# Reading nanobody mutations against AAEL007754-PA

The target, AAEL007754-PA: MPPSIFNFLLPLTLLGHAHLMGIADVSFQRIEQTTGFDILNSSLRITKFNRTSAVLNGTIDILVDLDNDFTFQIKSAYSRLGNNQFNEYPYKIAEQAMCWALNDTFSEHQELFEGTTNFPQVGRDGLCPFPAGHYWFKHFIFKPETMPQMIPEGYWRLTFLIVEKGGRTASLLMYMRISKESYW

The starting nanobody, numbered sequentially along its chain: EVQLVESGGGLVQPGGSLRLSCAASGFPFHLKGMSWVRQAPGKGLEWVADITPDGSITYYVDSVKGRFTISRDNAKKSLYLQMNSLRAEDTAVYYCARTLPSFGFGRELIHRGQGTLVTVSS

Predicted complex (target, then binder):
Amino acid sequence: MPPSIFNFLLPLTLLGHAHLMGIADVSFQRIEQTTGFDILNSSLRITKFNRTSAVLNGTIDILVDLDNDFTFQIKSAYSRLGNNQFNEYPYKIAEQAMCWALNDTFSEHQELFEGTTNFPQVGRDGLCPFPAGHYWFKHFIFKPETMPQMIPEGYWRLTFLIVEKGGRTASLLMYMRISKESYW
Amino acid sequence: EVQLVESGGGLVQPGGSLRLSCAASGFPFHLKGMSWVRQAPGKGLEWVADITPDGSITYYVDSVKGRFTISRDNAKKSLYLQMNSLRAEDTAVYYCARTLPSFGFGRELIHRGQGTLVTVSS
């Protein structure tokens, strides 16, 4: 749900007991690579930053230039209880050619990574390919205020999927917990 | 500075056709996916259609499939919506927009224009 839909619902306080849910806490649980070790090699991991915060740290080696011979997509799955019963959720980043995903979706959200990675930035002229190289993440988190407020709390699995024409695939699974403030 | 300027709205009878246009400037249009969204009187925004940067993939809300066609011309920095077999339910302000899927539900609205009114009435 786009954030602008939420803004258009502000008059709901005139229509009844619409409550603005507080900022959800986003806590990384784990990250693992399951396929595609000849395309990229991830040493990303979740580490504790303090008693209540977990952050993404580590490195990822991109072993080949990622051009439009590759597609990118993100799938999501949801588990209310986190009991390994993850069901596919209808929201996803639809499959796109790699450079289109870089120049559209990543470009619009690249500020979320500022200061936490050495991924190349996408400028006015675009970026194609994503260059092979050694990349790091340092203390990266999703900030709660950037999340859609309508998403249900619970356990989420994101699947980052890269598919090459010719059949090679790479996938990363990121598990996280989303909490909402109790209202009392 | 991003500008999106819609045109082509007006009054049309049920079963009629209209073609909406959008002139874009201030961003690298050929690198960005584009959308049409609409707002019927007294309703919230409804996403209508998407098109990829090169125009090769389109997607539509179920209520307009087979009647509406989104297209783009990157050389002219223009987005279009051909609307055929119009119904009273299509009455809305139509906005040229940039939207992206967001985590969770729905779409993130990045930019939109001022809109063009389409009225379908006898």

Every structure and outcome here is computed rather than measured.

## Round 1: G104→F

Q: With G104→F, would the binder hold the target more firmly?

A: Yes, the prediction is for firmer binding. In the binder's CDR3 loop, G104 only grazes the target, whereas phenylalanine rests against target M147, P148, I151 and I178. Covering this hydrophobic patch probably outweighs a lost salt bridge between binder K32 and target E108. The variant becomes the incumbent, the design to beat.

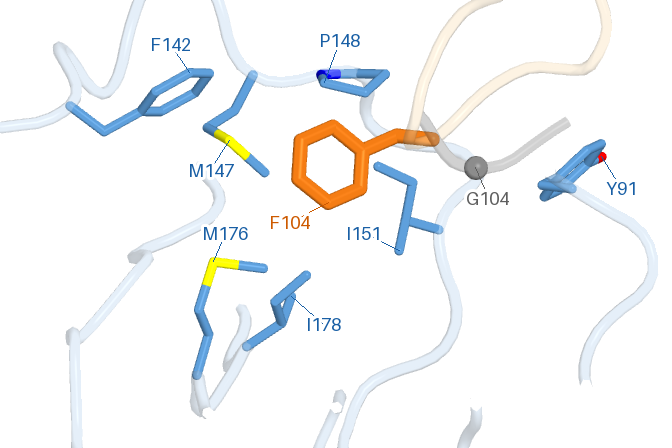
G104→F near target M147, P148 and I151, with the old side chain gray, the new one orange and target residues blue. Dashes in these pictures mark polar contacts in a single prediction; only those that persist from model to model count as bonds in the text.

## Round 2: L100→I, F103→M, F104→S

Q: Is the L100→I, F103→M, F104→S variant better than the incumbent, worse or the same?

A: Better, as modelled, and all three mutations carry forward. Binder I100 keeps leucine's contacts with target helix residues D104, T105 and E108. Binder M103 trades target L158 for Y91 and K92, while the smaller S104 retains only target P148. The binder also resettles, and its K32 gains a hydrogen bond to target S107. No single mutation can take the credit.

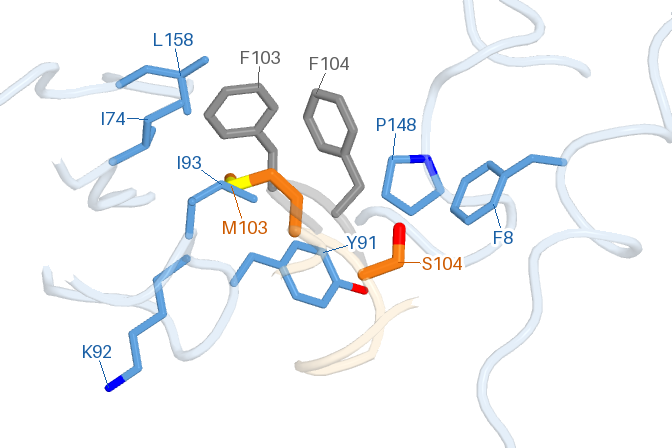
F103→M and F104→S beside target Y91, K92, I93 and P148.

## Round 3: M103→V, F105→L, L109→Q

Q: Do M103→V, F105→L and L109→Q leave binding unchanged?

A: No, predicted binding drops sharply, and the binder cannot be placed reliably. Of these CDR3 residues, only M103 has steady contacts in the incumbent. Short, branched valine may fail to reach target I74 and Y91 to I93, though the other mutations could matter too.

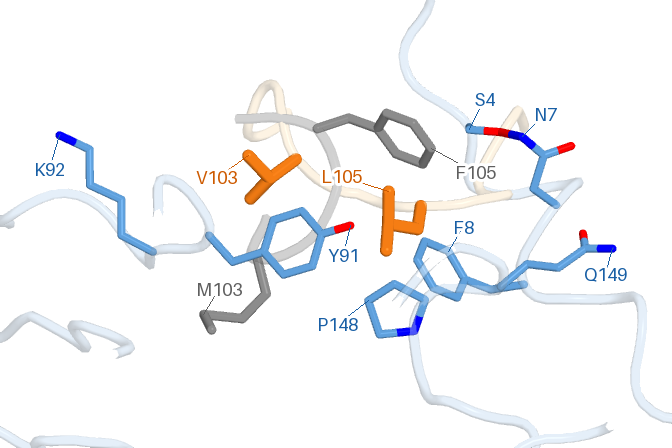
M103→V and F105→L, laid onto the incumbent's pose, near target Y91, K92 and P148.

## Round 4: S104→G

Q: Can the S104→G variant out-bind the incumbent?

A: No, it is predicted to fall short. Binder S104 leans on target P148, which glycine merely brushes, and binder R98 loses its packing against target E108. Removing the side chain may both cost a contact and loosen the loop.

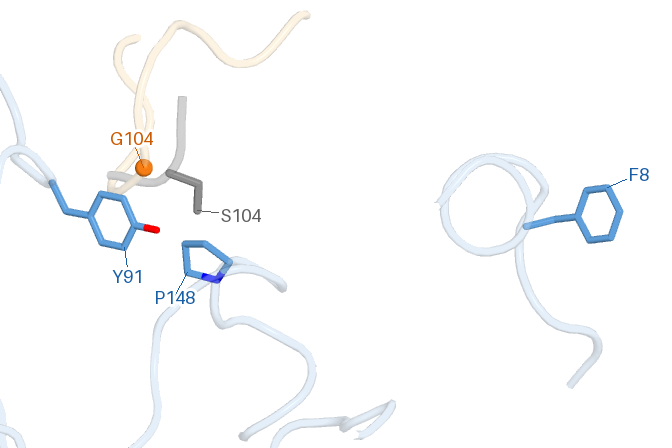
S104→G beside target F8, Y91 and P148.

## Round 5: T99→S, M103→F

Q: Can we order T99→S with M103→F without worrying about losing binding?

A: Yes, binding is expected to hold steady. Binder position 99 skims target D104 either way. Binder F103 gives up target I74 but adds S76, P148, L158 and a backbone-to-backbone hydrogen bond with K92. These extra contacts bring the pair no clear gain, so the incumbent stays.

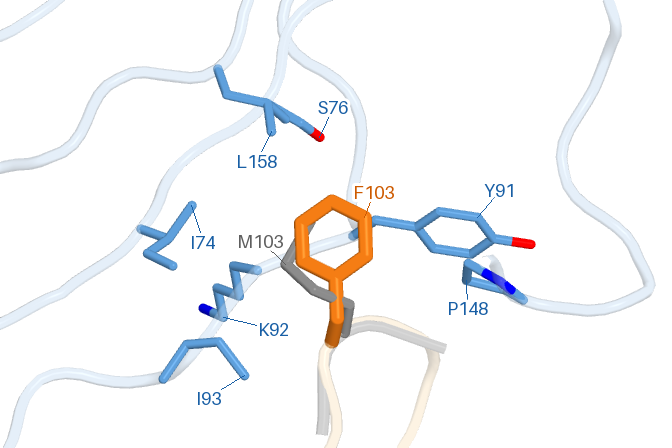
M103→F among target S76, Y91, K92, I93 and L158.

## Round 6: G33→H, I100→L, S104→G

Q: Would G33→H, I100→L and S104→G give a firmer grip?

A: No, the modelled grip is about as firm as before. In CDR1, H33 keeps the backbone hydrogen bond to target D104 and adds another through its side chain. Binder L100 meets the same helix residues as isoleucine, while G104 loses target P148. The pose moves, bringing binder F105 against target M150 and I151. Gains and losses may cancel, and none of the mutations is kept.

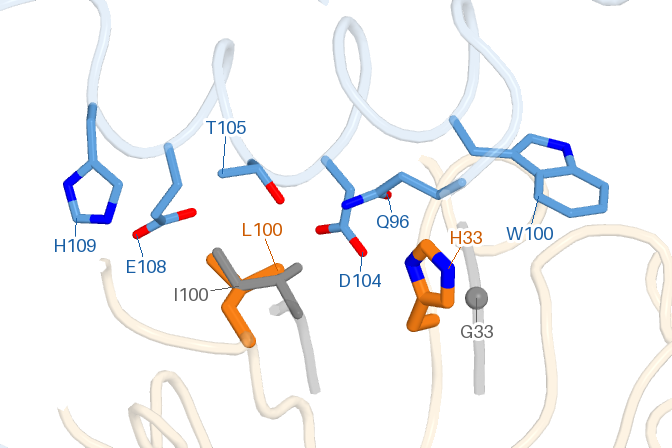
I100→L and G33→H near target D104, T105 and E108.

## Round 7: L31→I, T52→Q, R107→G

Q: Is binding better, worse or the same with L31→I, T52→Q and R107→G?

A: Far worse by prediction, with no dependable bound structure. In the incumbent, T52 of CDR2 lies against target W100, L31 of CDR1 makes only glancing contacts, and R107 of CDR3 has no lasting partner. The longer glutamine might crowd the tryptophan, or glycine might slacken CDR3, but we cannot separate the causes.

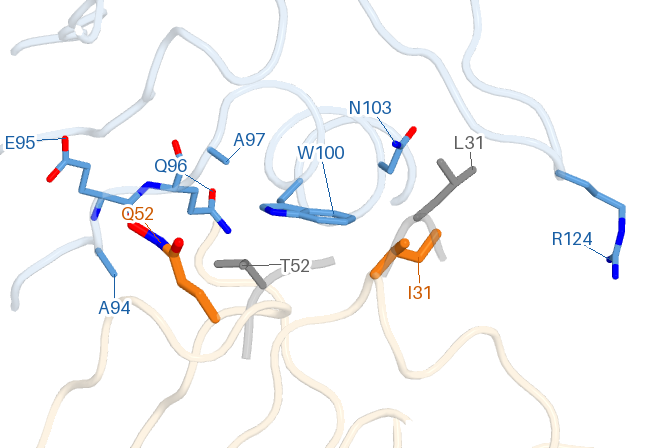
L31→I and T52→Q near target W100, N103 and R124.

## Round 8: I100→L

Q: Does I100→L alone leave binding unchanged?

A: No, computed binding falls steeply, and no convincing pose emerges. Binder I100 sits against target D104, T105 and E108, and its branch close to the backbone may brace this version of the loop. Yet leucine makes those contacts in the starting design and in round 6, both of which carry G104. The preference seems to depend on context, which the contacts do not explain.

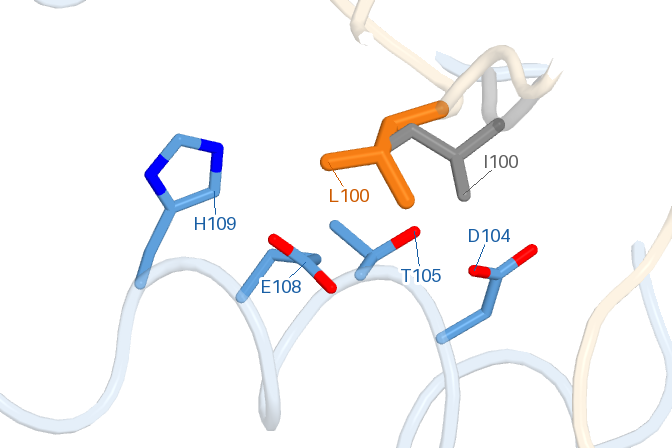
I100→L beside target D104, T105, E108 and H109.

## Round 9: M103→F, F105→G

Q: Can the M103→F, F105→G variant out-bind the incumbent?

A: Yes, it is predicted to, and it becomes the new incumbent. Binder F103 nestles among target S76, Y91, K92, I93, P148 and L158, with a backbone hydrogen bond to K92. Binder position 105 sheds a ring that has no steady partner. F103 makes the same contacts in round 5 without a gain, so glycine may help the loop accommodate it, though neither mutation is tested alone.

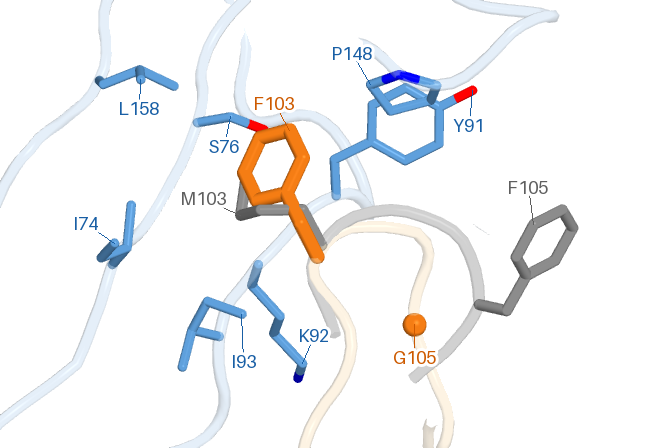
M103→F and F105→G near target Y91, K92, P148 and L158.

## Round 10: T52→H

Q: Can we order T52→H and expect to keep our binding?

A: No, predicted binding drops. Binder T52 packs against target W100, whereas histidine finds no stable contact, and binder K32 slips off target D104. Compact threonine seems to fit beside the tryptophan better than an imidazole ring does.

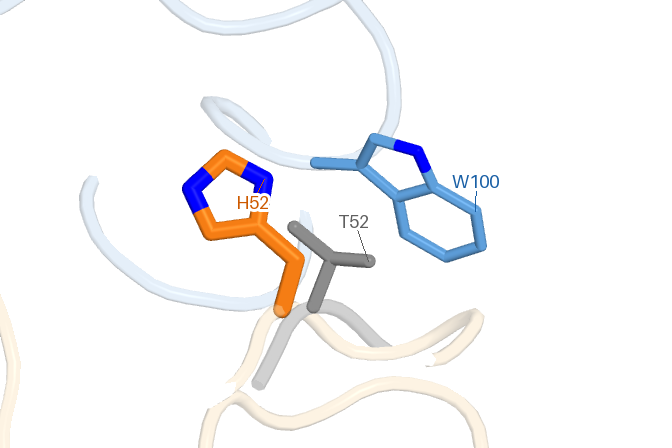
T52→H beside target W100.

## Round 11: S104→G, E108→I

Q: With S104→G and E108→I, would the binder hold on more firmly?

A: No, less firmly in the prediction. Both CDR3 positions touch the target only lightly, before and after. However, the pose shifts, and packing is lost between binder K32 and target D104, and between binder P101 and target Q96. The harm may be indirect, and round 4 makes glycine a plausible contributor.

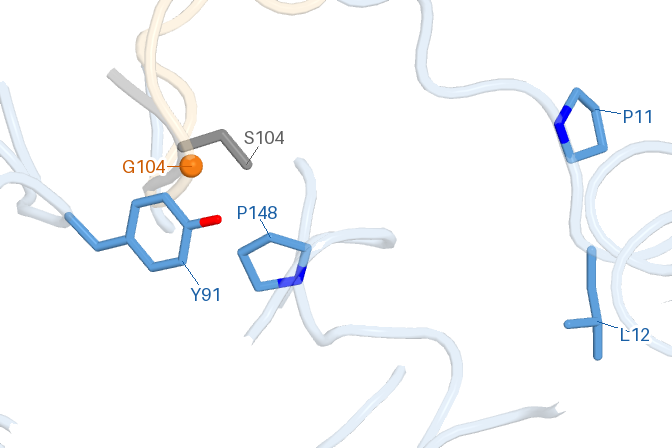
S104→G near target Y91 and P148.

## Round 12: K32→Y

Q: Is the K32→Y variant better than the incumbent, worse or the same?

A: Far worse in predicted binding, with no trustworthy pose. Binder K32 hydrogen-bonds to target S107 and the backbone of N103 while lying along D104. A flexible, positive side chain suits this acidic helix, and rigid, neutral tyrosine probably cannot stand in for it.

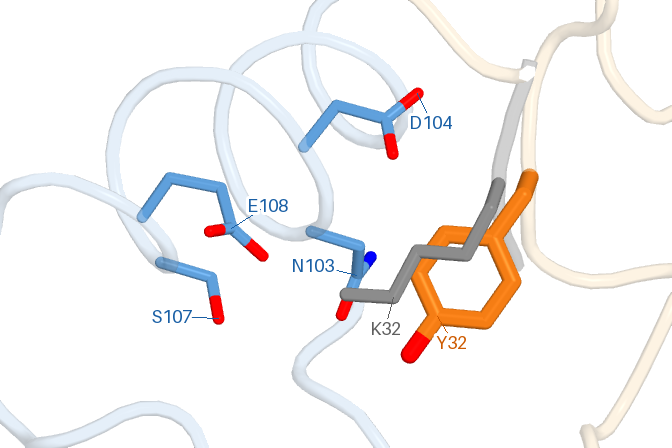
K32→Y beside target N103, D104, S107 and E108.

## Round 13: I100→Y, S102→W, I110→H

Q: Do I100→Y, S102→W and I110→H leave binding as it is?

A: No, modelled binding plunges, and the placement becomes uncertain. In the incumbent, I100 and I110 both press on target E108, while S102 brushes target K92 and I93. Bulky rings may overfill this space, but none can be blamed individually.

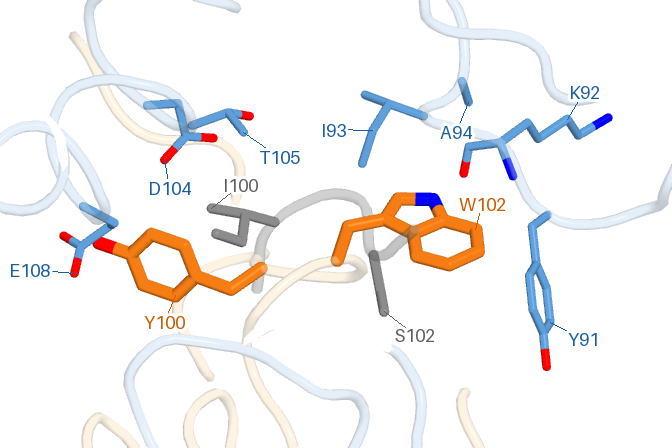
S102→W and I100→Y, laid onto the incumbent's pose, near target K92, I93 and D104.

## Round 14: I100→Y, P101→T, S102→Y

Q: Can the I100→Y, P101→T, S102→Y variant out-bind the incumbent?

A: No, it is predicted to fall far short, with no reliable complex to inspect. Aromatics again occupy binder positions 100 and 102, and the loop loses P101, a stiff residue resting on target Q96. Crowding would fit both this round and round 13, though altered loop shape may contribute.

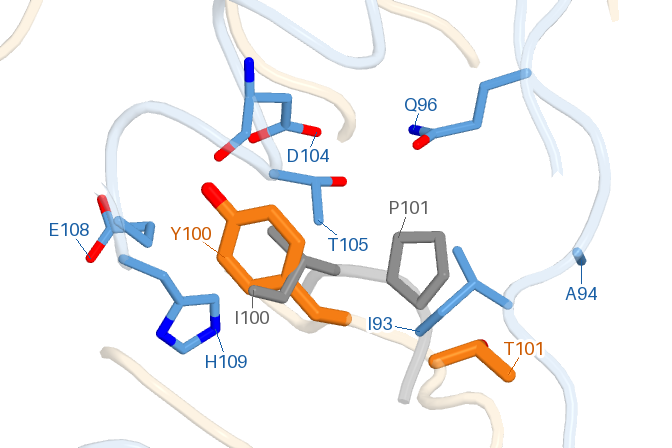
P101→T and I100→Y, laid onto the incumbent's pose, near target Q96, D104 and T105.

## Round 15: S104→Y

Q: Can we order S104→Y without fear of losing binding?

A: Yes, predicted binding holds steady. Binder Y104 packs against target Y91 and P148, which serine now only grazes. Meanwhile, binder F103 exchanges target P148 for I74, and binder P101 leaves target Q96. The ring appears to redistribute contacts without net benefit, so serine stays.

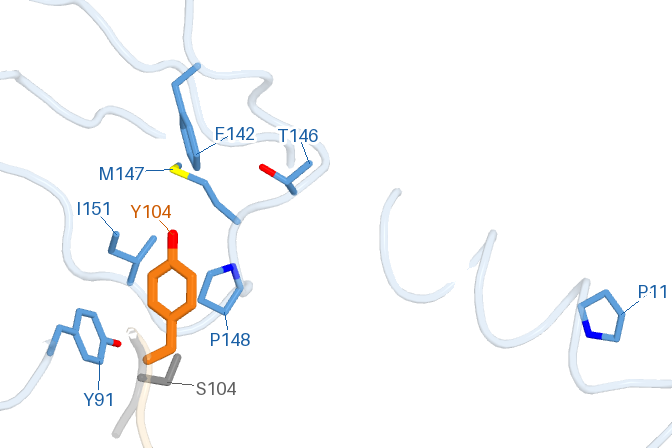
S104→Y near target Y91, M147 and P148.

## What this target wants

The round 9 design is the best overall, with a confidently modelled interface and far better predicted binding than the start. Its net mutations are L100→I, G104→S and F105→G.

Final sequence: EVQLVESGGGLVQPGGSLRLSCAASGFPFHLKGMSWVRQAPGKGLEWVADITPDGSITYYVDSVKGRFTISRDNAKKSLYLQMNSLRAEDTAVYYCARTIPSFSGGRELIHRGQGTLVTVSS

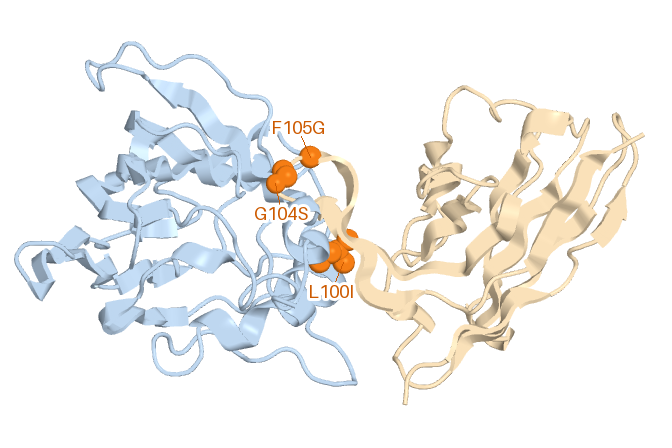
The final complex, with the target pale blue, the binder pale orange and side chains that differ from the start as orange spheres.

The predictions favor meeting the target's acidic helix with positive charge and compact hydrophobic groups. Binder K32 supplies hydrogen bonds, R98 forms salt bridges with target D104 and E108, and binder I100 and I110 pack alongside. Target W100 is covered by binder T52, P53 and D54, with threonine preferred over histidine at 52.

Against the target's loops and strands, they favor binder F103 paired with G105, while binder P101 rests on target Q96. At binder position 104, a side chain generally serves better than glycine, and serine does as well as tyrosine.

They argue against tyrosine at binder position 32 and against combinations that put aromatics at both 100 and 102. Even I100→L can be very costly in predicted binding, depending on the residues around it.